# Designing a minibinder against a Rikenellaceae thioredoxin

## The target and its site

The target was a thioredoxin from Rikenellaceae. Thioredoxins are small proteins that reduce disulfide bonds using a pair of cysteines in a conserved active-site motif.

Target sequence: MTMTDFDKIIWRDALTFVDFFATWCGPCRMMMPAIDKFRERMNGRVDVYKADIDDPSMREIIRRYNIMSVPTLMFFCRGEVLWRESGRVGYEHLINVLNELEKREQVMQP

Starting binder, a helical miniprotein of 63 residues: NEERRELFNDQKEAIEHLARRGADPEEVKALMEELERAYEEGGSVEEFEKIKQRIFRVILENQ

Here is the predicted structure of the unmutated complex.
């Protein structure tokens, strides 16, 4: 995934969630069921992407967003980082974050 | 203790990834010794976080 392709994803007028991961990352693997459940349950509310930090195309993206560990989780909308957190999270935590972000976006949109 | 053991094992796996990618053996050894020392000496979660970030940086440098 190039920086141009990444920009297209995060600039959409929809909430986009990105899971920065690596295959050698134990916590990343342990979090996969929660992320898969989130993607399935939130289909149509949020776009969910996984970004492998070992992919050479991710190098510039890692630098631009100062990714310093995995897993690193981020929500975007219209090119802005709305939220980020490093470390393993659970499904319910993601739901709570999504609900709070949706409230904020509703207030900000005319 | 379980949290410390998990942190150790997670970082050991990351260092083993570096070794499999052909990273400098002396650098791999130094990272592993630092991790083992922190674990054996009862290092804090904060100390493990610093080691984690260092290992991550080395992994990125060896891409």
């Amino acid at each position: 995934m190039t920086m141009t392709d990444f920009d297209k994803i995060i600039w959409r007028d929809a909430l986009t969630f990105v899971d920065f991961f690596a295959t050698w990352c134990g916590p990343c693997r342990m979090m996969m069921p929660a992320i898969d459940k989130f993607r399935e349950r939130m289909n149509g509310r949020v776009d969910v992407y996984k970004a492998d930090i070992d992919d050479p195309s991710m190098r510039e993206i890692i630098r631009r967003y100062n990714i310093m560990s995995v897993p690193t989780l981020m929500f975007f909308c219209r090119g802005e980082v709305l939220w980020r957190e490093s470390g393993r999270v659970g499904y319910e935590h993601l739901i709570n974050v999504l609900n709070e972000l949706e409230k904020r976006e509703q207030v900000m949109q005319p | 203790n379980e949290e410390r053991r998990e942190l150790f094992n997670d970082q050991k796996e990351a260092i083993e990834h570096l070794a499999r990618r052909g990273a400098d053996p002396e650098e791999v050894k130094a990272l592993m010794e630092e991790l083992e020392r922190a674990y054996e000496e009862g290092g804090s979660v904060e100390e493990f976080e610093k080691i984690k970030q260092r290992i991550f940086r080395v992994i990125l440098e060896n891409q």

The site included the target's Trp24, Gly26, Pro27 and Arg29, in and beside that motif. It extended over the loop residues Ile53, Asp54, Ile67 through Val70 and Arg88, and the helical residues Arg59 and Ile62.

On the starting binder's first helix, Asp10 lay against the target's Pro27, while Glu13, Ala14 and His17 gathered around the target's Trp24. Glu13 also formed a salt bridge with the target's Arg29. On the third helix, Phe56 touched the target's Trp24, Ile53 and Ile67 through Val70, Ile59 met Trp24, and Leu60 met Ile62. The binder's terminal Gln63 hydrogen-bonded to the target's Asp54 and Ile53 backbone.

All structures and outcomes were computed rather than measured, with binding changes reflecting how a prediction model rated each interface. Each variant was built on the best design so far, called the reference, and compared with it. Mutations always refer to the binder.

## Asp10 to Glu and Ala14 to Leu

The binder carrying Asp10 to Glu and Ala14 to Leu fell far short of the reference in predicted binding. Asp10 had rested on the target's Pro27 and Ala14 on its Trp24, but the variant could not be placed reliably on the target. Both mutations added bulk, so crowding under the first helix was a plausible cause, though neither could be singled out.

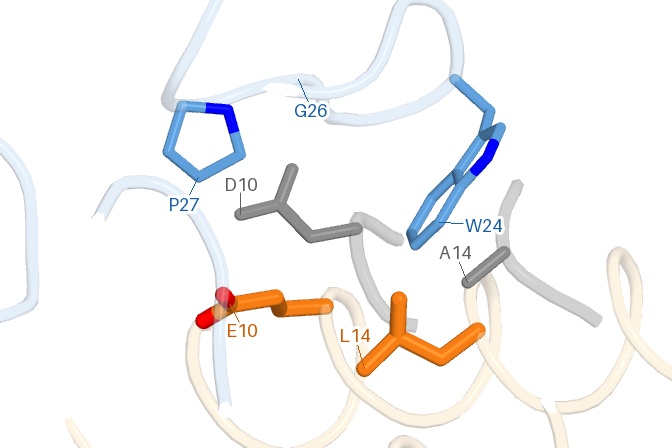
Asp10 to Glu and Ala14 to Leu, with old side chains in gray, new ones in orange, and the target's Trp24, Gly26 and Pro27 in blue. Dashes in these pictures mark polar contacts in a single prediction; only those that persist from model to model count as bonds in the text.

## Gln53 to Ser and Phe56 to Arg

Once Gln53 to Ser and Phe56 to Arg were introduced, the binder was predicted to bind far more loosely. The binder's Gln53 had only grazed the target's Met68, whereas Phe56 had occupied a broad, mostly nonpolar patch. No dependable binding arrangement emerged. Burying a charged arginine among hydrophobic groups is costly, which made it the likelier cause.

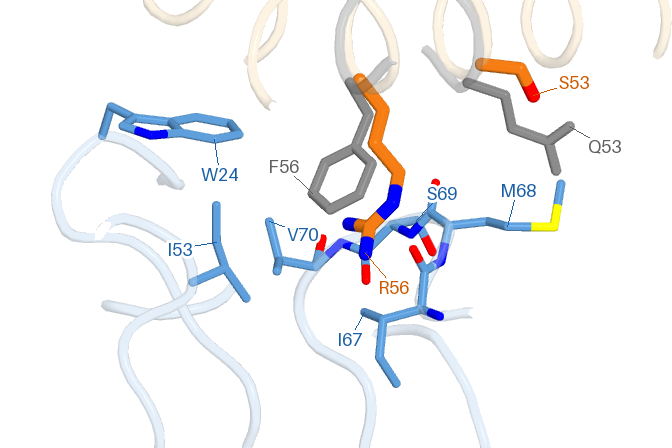
Phe56 to Arg and Gln53 to Ser, overlaid on the earlier design's pose, with the target's Trp24, Ile53 and Ile67 through Val70.

## His17 to Tyr and Val45 to Ile

Following His17 to Tyr and Val45 to Ile, predicted binding was enhanced. Tyr17 kept the histidine's contact with the target's Trp24 and also reached its Asp54, touching it and forming a hydrogen bond. The binder's Gln63 gained a backbone hydrogen bond with the target's Arg59.

Tyrosine's longer, hydroxyl-tipped ring seemed well suited to spanning an aromatic and an acidic neighbour. Position 45 had no lasting target contact before or after, though an effect through the fold remained possible. This variant became the reference, and both mutations were carried forward.

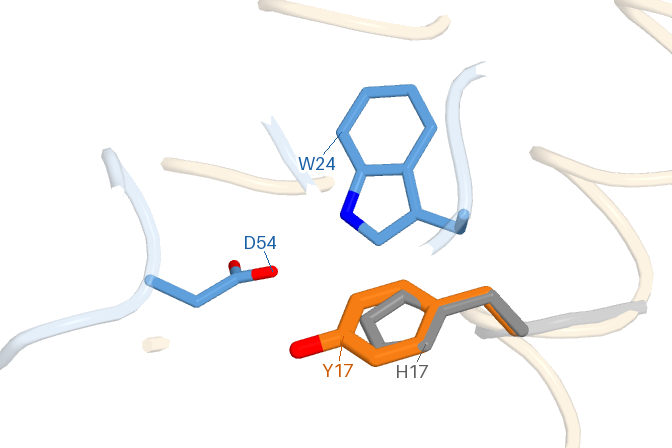
His17 to Tyr beside the target's Trp24 and Asp54.

## Tyr17 to Arg

With Tyr17 to Arg, the binder was predicted to underperform the reference by a wide margin. Tyrosine had engaged the target's Trp24 and Asp54, while arginine left the binder's placement uncertain. Although arginine can pair with aspartate, the result suggested that a flexible, charged chain was a poor substitute for a ring against Trp24.

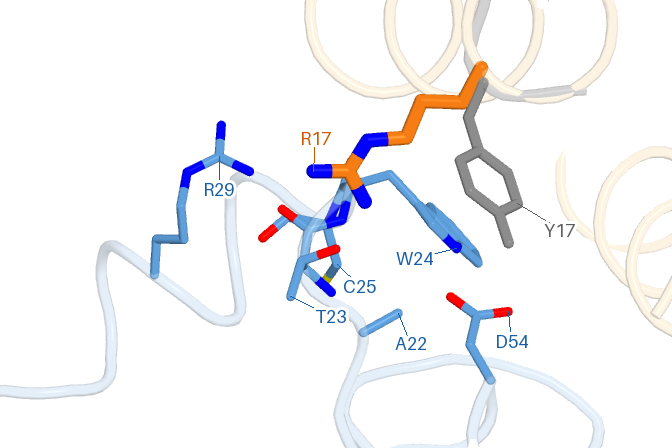
Tyr17 to Arg, overlaid on the earlier design's pose, with target residues including Trp24, Arg29 and Asp54.

## Ala14 to Phe and Tyr17 to Glu

Once Ala14 to Phe and Tyr17 to Glu were made, the binder was expected to bind more loosely. Phe14 kept alanine's contact with the target's Trp24 and added Cys25 and Val70. Glu17 still touched Trp24 but lost the target's Asp54, which instead formed a salt bridge with the binder's Arg21.

Elsewhere, the binder's Phe56 lost contact with Trp24, and Gln63 lost its backbone bond with the target's Arg59. The new ring may have displaced existing packing, and glutamate may have been repelled by Asp54.

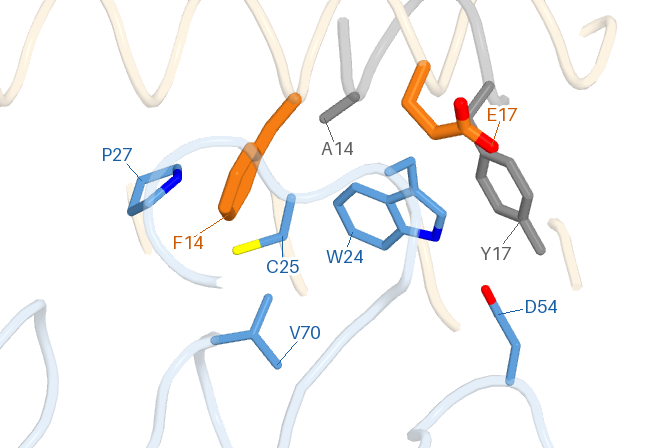
Ala14 to Phe and Tyr17 to Glu with the target's Trp24, Cys25, Pro27, Asp54 and Val70.

## Asp10 to Leu and Phe56 to Leu

Following Asp10 to Leu and Phe56 to Leu, computed binding was greatly reduced. The original residues had met the target's Pro27 and its nonpolar patch, respectively, and the variant yielded no trustworthy complex. Leucine is hydrophobic but lacks phenylalanine's broad face, so it may have underfilled the patch. The loss of Asp10 could equally have been responsible.

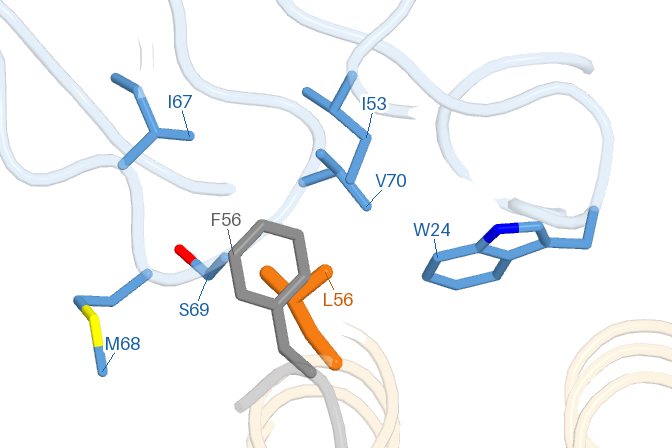
Phe56 to Leu among the target's Trp24, Ile53 and Ile67 through Val70.

## Asp10 to Glu

The binder carrying only Asp10 to Glu was predicted to bind far less well than the reference. Glutamate lay against the target's Pro27 just as aspartate had, so the contacts did not explain the loss. With charge unchanged, the position appeared sensitive to a single extra methylene group. This mutation might therefore have sufficed for the earlier loss when it was paired with Ala14 to Leu.

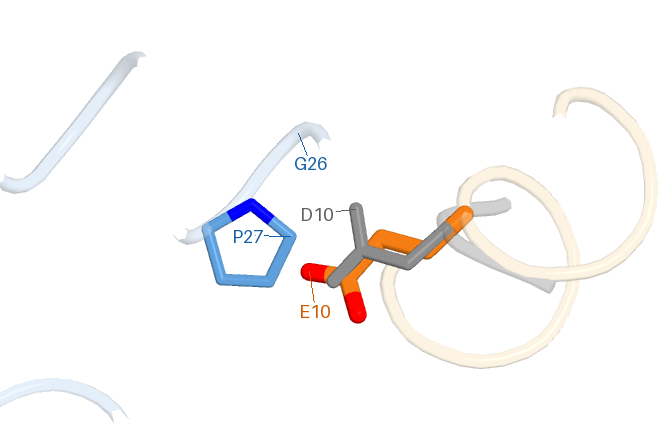
Asp10 to Glu beside the target's Gly26 and Pro27.

## Tyr17 to His and Ile59 to Val

With Tyr17 to His and Ile59 to Val in place, the modelled binder held the target more loosely. His17 touched and hydrogen-bonded to the target's Trp24 but did not reach Asp54, which paired with the binder's Arg21. Val59, like isoleucine, touched Trp24. Losing tyrosine's reach, thinning the packing at position 59, or both could have accounted for the decline.

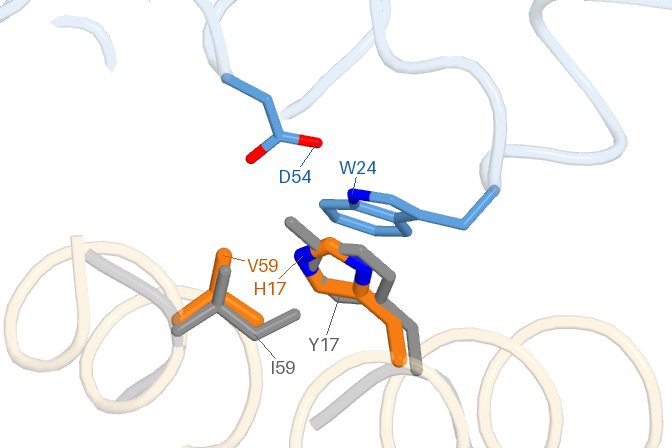
Tyr17 to His and Ile59 to Val with the target's Trp24 and Asp54.

## Glu27 to Ile

Following Glu27 to Ile, predicted binding improved. This position, on the binder's second helix, made no persistent target contact with either side chain, and the binder's Gln63 lost its backbone bond with the target's Arg59. The contacts thus offered no explanation, though an indirect effect on the helical bundle was conceivable. Ile27 was carried forward in the new reference.

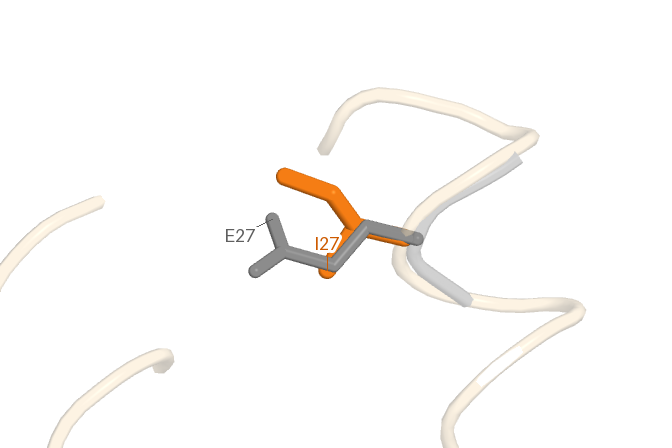
Glu27 to Ile, with no target residue near enough to be drawn.

## Asp10 to His and Phe56 to Leu

The variant bearing Asp10 to His and Phe56 to Leu trailed far behind the reference in predicted binding. Its position on the target was too uncertain to show what replaced the contacts with Pro27 and the nonpolar patch. Leu56 had again arrived with a change at the sensitive position 10, so its own cost remained unknown.

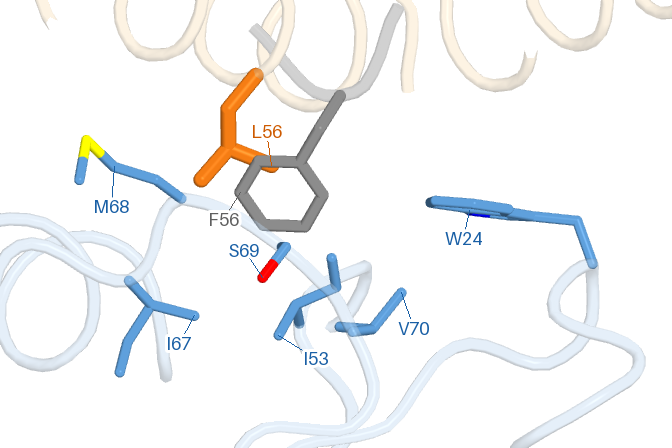
Phe56 to Leu with the target's Trp24, Ile53 and Ile67 through Val70.

## Glu13 to Arg and Lys52 to Glu

Once Glu13 to Arg and Lys52 to Glu were introduced, the binder was predicted to bind much more weakly. Glu13 had touched the target's Trp24 and paired with its Arg29, while Lys52 had brushed its Ser69 and Val70. The variant found no reliable placement. Arg13 would have put like charges where a salt bridge had been, a plausible cause, although the two charge reversals were not separated.

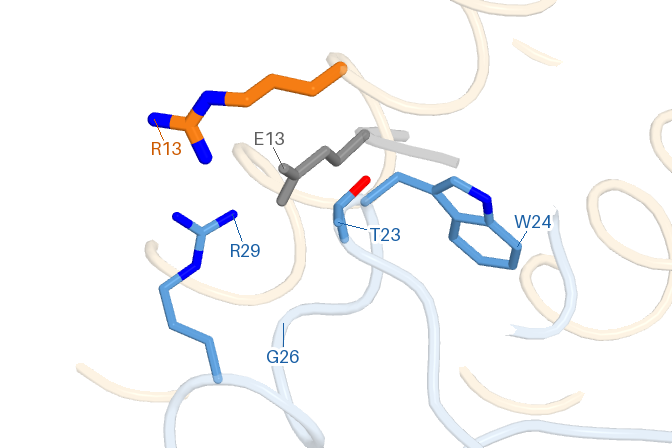
Glu13 to Arg near the target's Thr23, Trp24, Gly26 and Arg29.

## Asn9 to Ala

Following Asn9 to Ala, computed binding was reduced. Neither residue made sustained contact with the target from this spot on the first helix, next to the binder's Asp10. Alanine generally favors helices, so neither helix propensity nor the contacts accounted for the result.

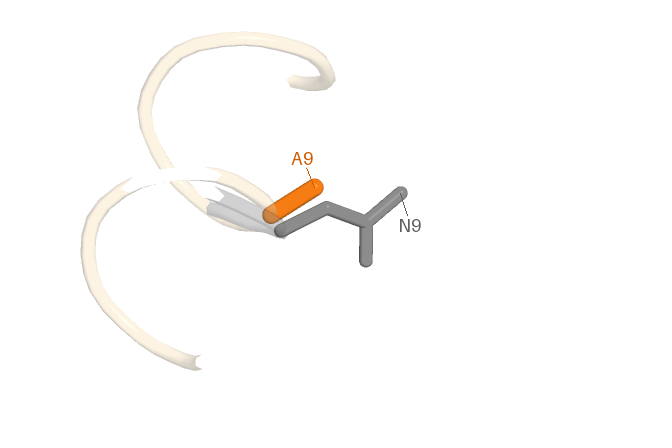
Asn9 to Ala, with no target residue within drawing distance.

## Asp10 to Val and Ile59 to Tyr

The binder carrying Asp10 to Val and Ile59 to Tyr greatly underperformed the reference in modelled binding. Asp10 had met the target's Pro27 and Ile59 its Trp24, but the new side chains could not be located with confidence. Branched valine may have suited the first helix poorly, or tyrosine may have crowded Trp24.

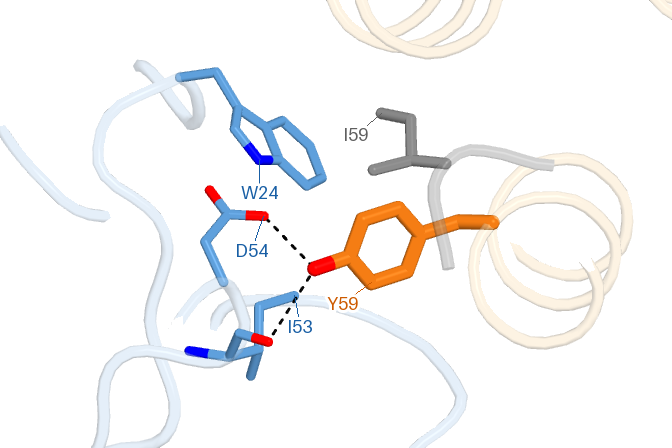
Ile59 to Tyr beside the target's Trp24, Ile53 and Asp54.

## Gln63 to Met

Once Gln63 to Met was made, the binder was expected to bind far more loosely. At the binder's tip, glutamine had hydrogen-bonded to the target's Asp54 and Ile53 backbone, whereas methionine merely leaned on Asp54. Because the two side chains are similar in size, the loss pointed to the amide's hydrogen bonds as an anchor.

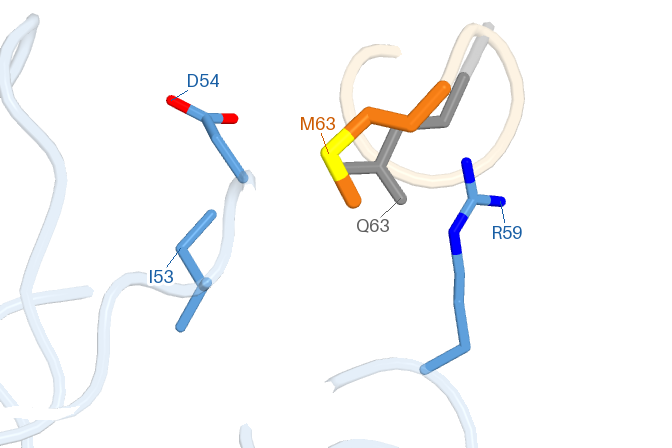
Gln63 to Met with the target's Ile53, Asp54 and Arg59.

## Gln11 to Glu and Val58 to Ala

Following Gln11 to Glu and Val58 to Ala, predicted binding was strengthened. These positions, on the first and third helices, had no stable target contact before or after, leaving the gain unexplained at the interface. Alanine's greater helix propensity might have helped, but neither mutation was tested alone. Both were carried into the new reference.

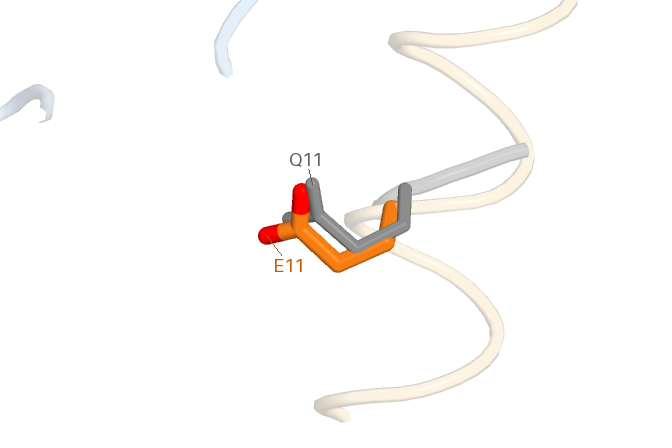
Gln11 to Glu, with no target residue close enough to appear.

## Glu49 to Gln and Ile59 to Trp

The variant with Glu49 to Gln and Ile59 to Trp underperformed the reference in predicted binding. Position 49 lost its faint contact with the target's Ser69. Where Ile59 had touched only the target's Trp24, Trp59 also reached Ile53, Asp54 and Ile62 and hydrogen-bonded to Asp54. The binder's Tyr17 regained packing against Asp54, which had lapsed in the reference.

However, the binder's Lys52, Gln53 and Phe56 lost their packing against the target's Ser69, Met68 and Trp24, respectively. The bulky indole may have gained its contacts by shifting the third helix, although Gln49 could also have contributed.

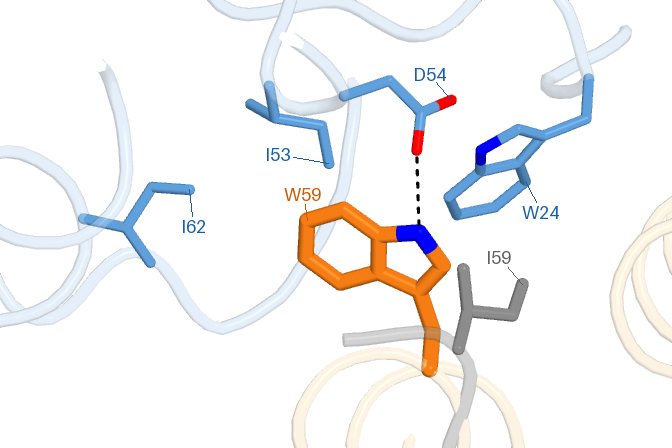
Ile59 to Trp among the target's Trp24, Ile53, Asp54 and Ile62.

## The final design

The best design carried Gln11 to Glu, His17 to Tyr, Glu27 to Ile, Val45 to Ile and Val58 to Ala. It was predicted to bind far better than the starting binder, with a confidently modelled interface.

Final sequence: NEERRELFNDEKEAIEYLARRGADPEIVKALMEELERAYEEGGSIEEFEKIKQRIFRAILENQ

Of the mutated residues, only Tyr17 steadily touched the target, resting on Trp24 without its earlier hydrogen bond to Asp54. Along the third helix, Lys52 met the target's Ser69 and hydrogen-bonded to its Val70 backbone, Gln53 lay against its Met68, and Leu60 made a backbone hydrogen bond with its Arg59.

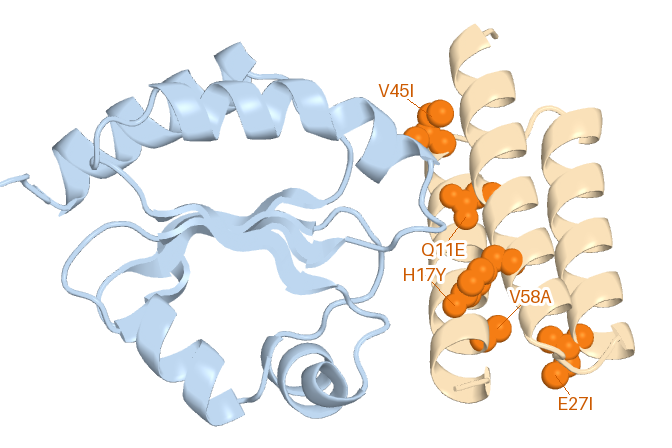
The whole final complex, with the target in pale blue, the binder in pale orange, and side chains that differ from the start as orange spheres.

## What this target wants from a binder

The predictions favored surrounding the target's Trp24 with a small Ala14, an aromatic Tyr17, a medium-sized Ile59 and Phe56, whose ring also covered the neighbouring nonpolar patch. Around this core, they favored a short Asp10 against the target's Pro27, an acidic Glu13 opposite its Arg29, and the Gln63 amide beside its Asp54. The evidence was clearest for binder positions 10, 17 and 63, each of which was mutated alone.

They disfavored glutamate at binder position 10, arginine at 17 and methionine at 63. Paired mutations also argued, less directly, against other replacements of Asp10, arginine at 13, arginine or leucine at 56, and extra bulk at 14 or 59, even where it added contacts. Overall, the predictions favored preserving this close-fitting interface while exploring positions away from it, where mutations could either raise or lower computed binding.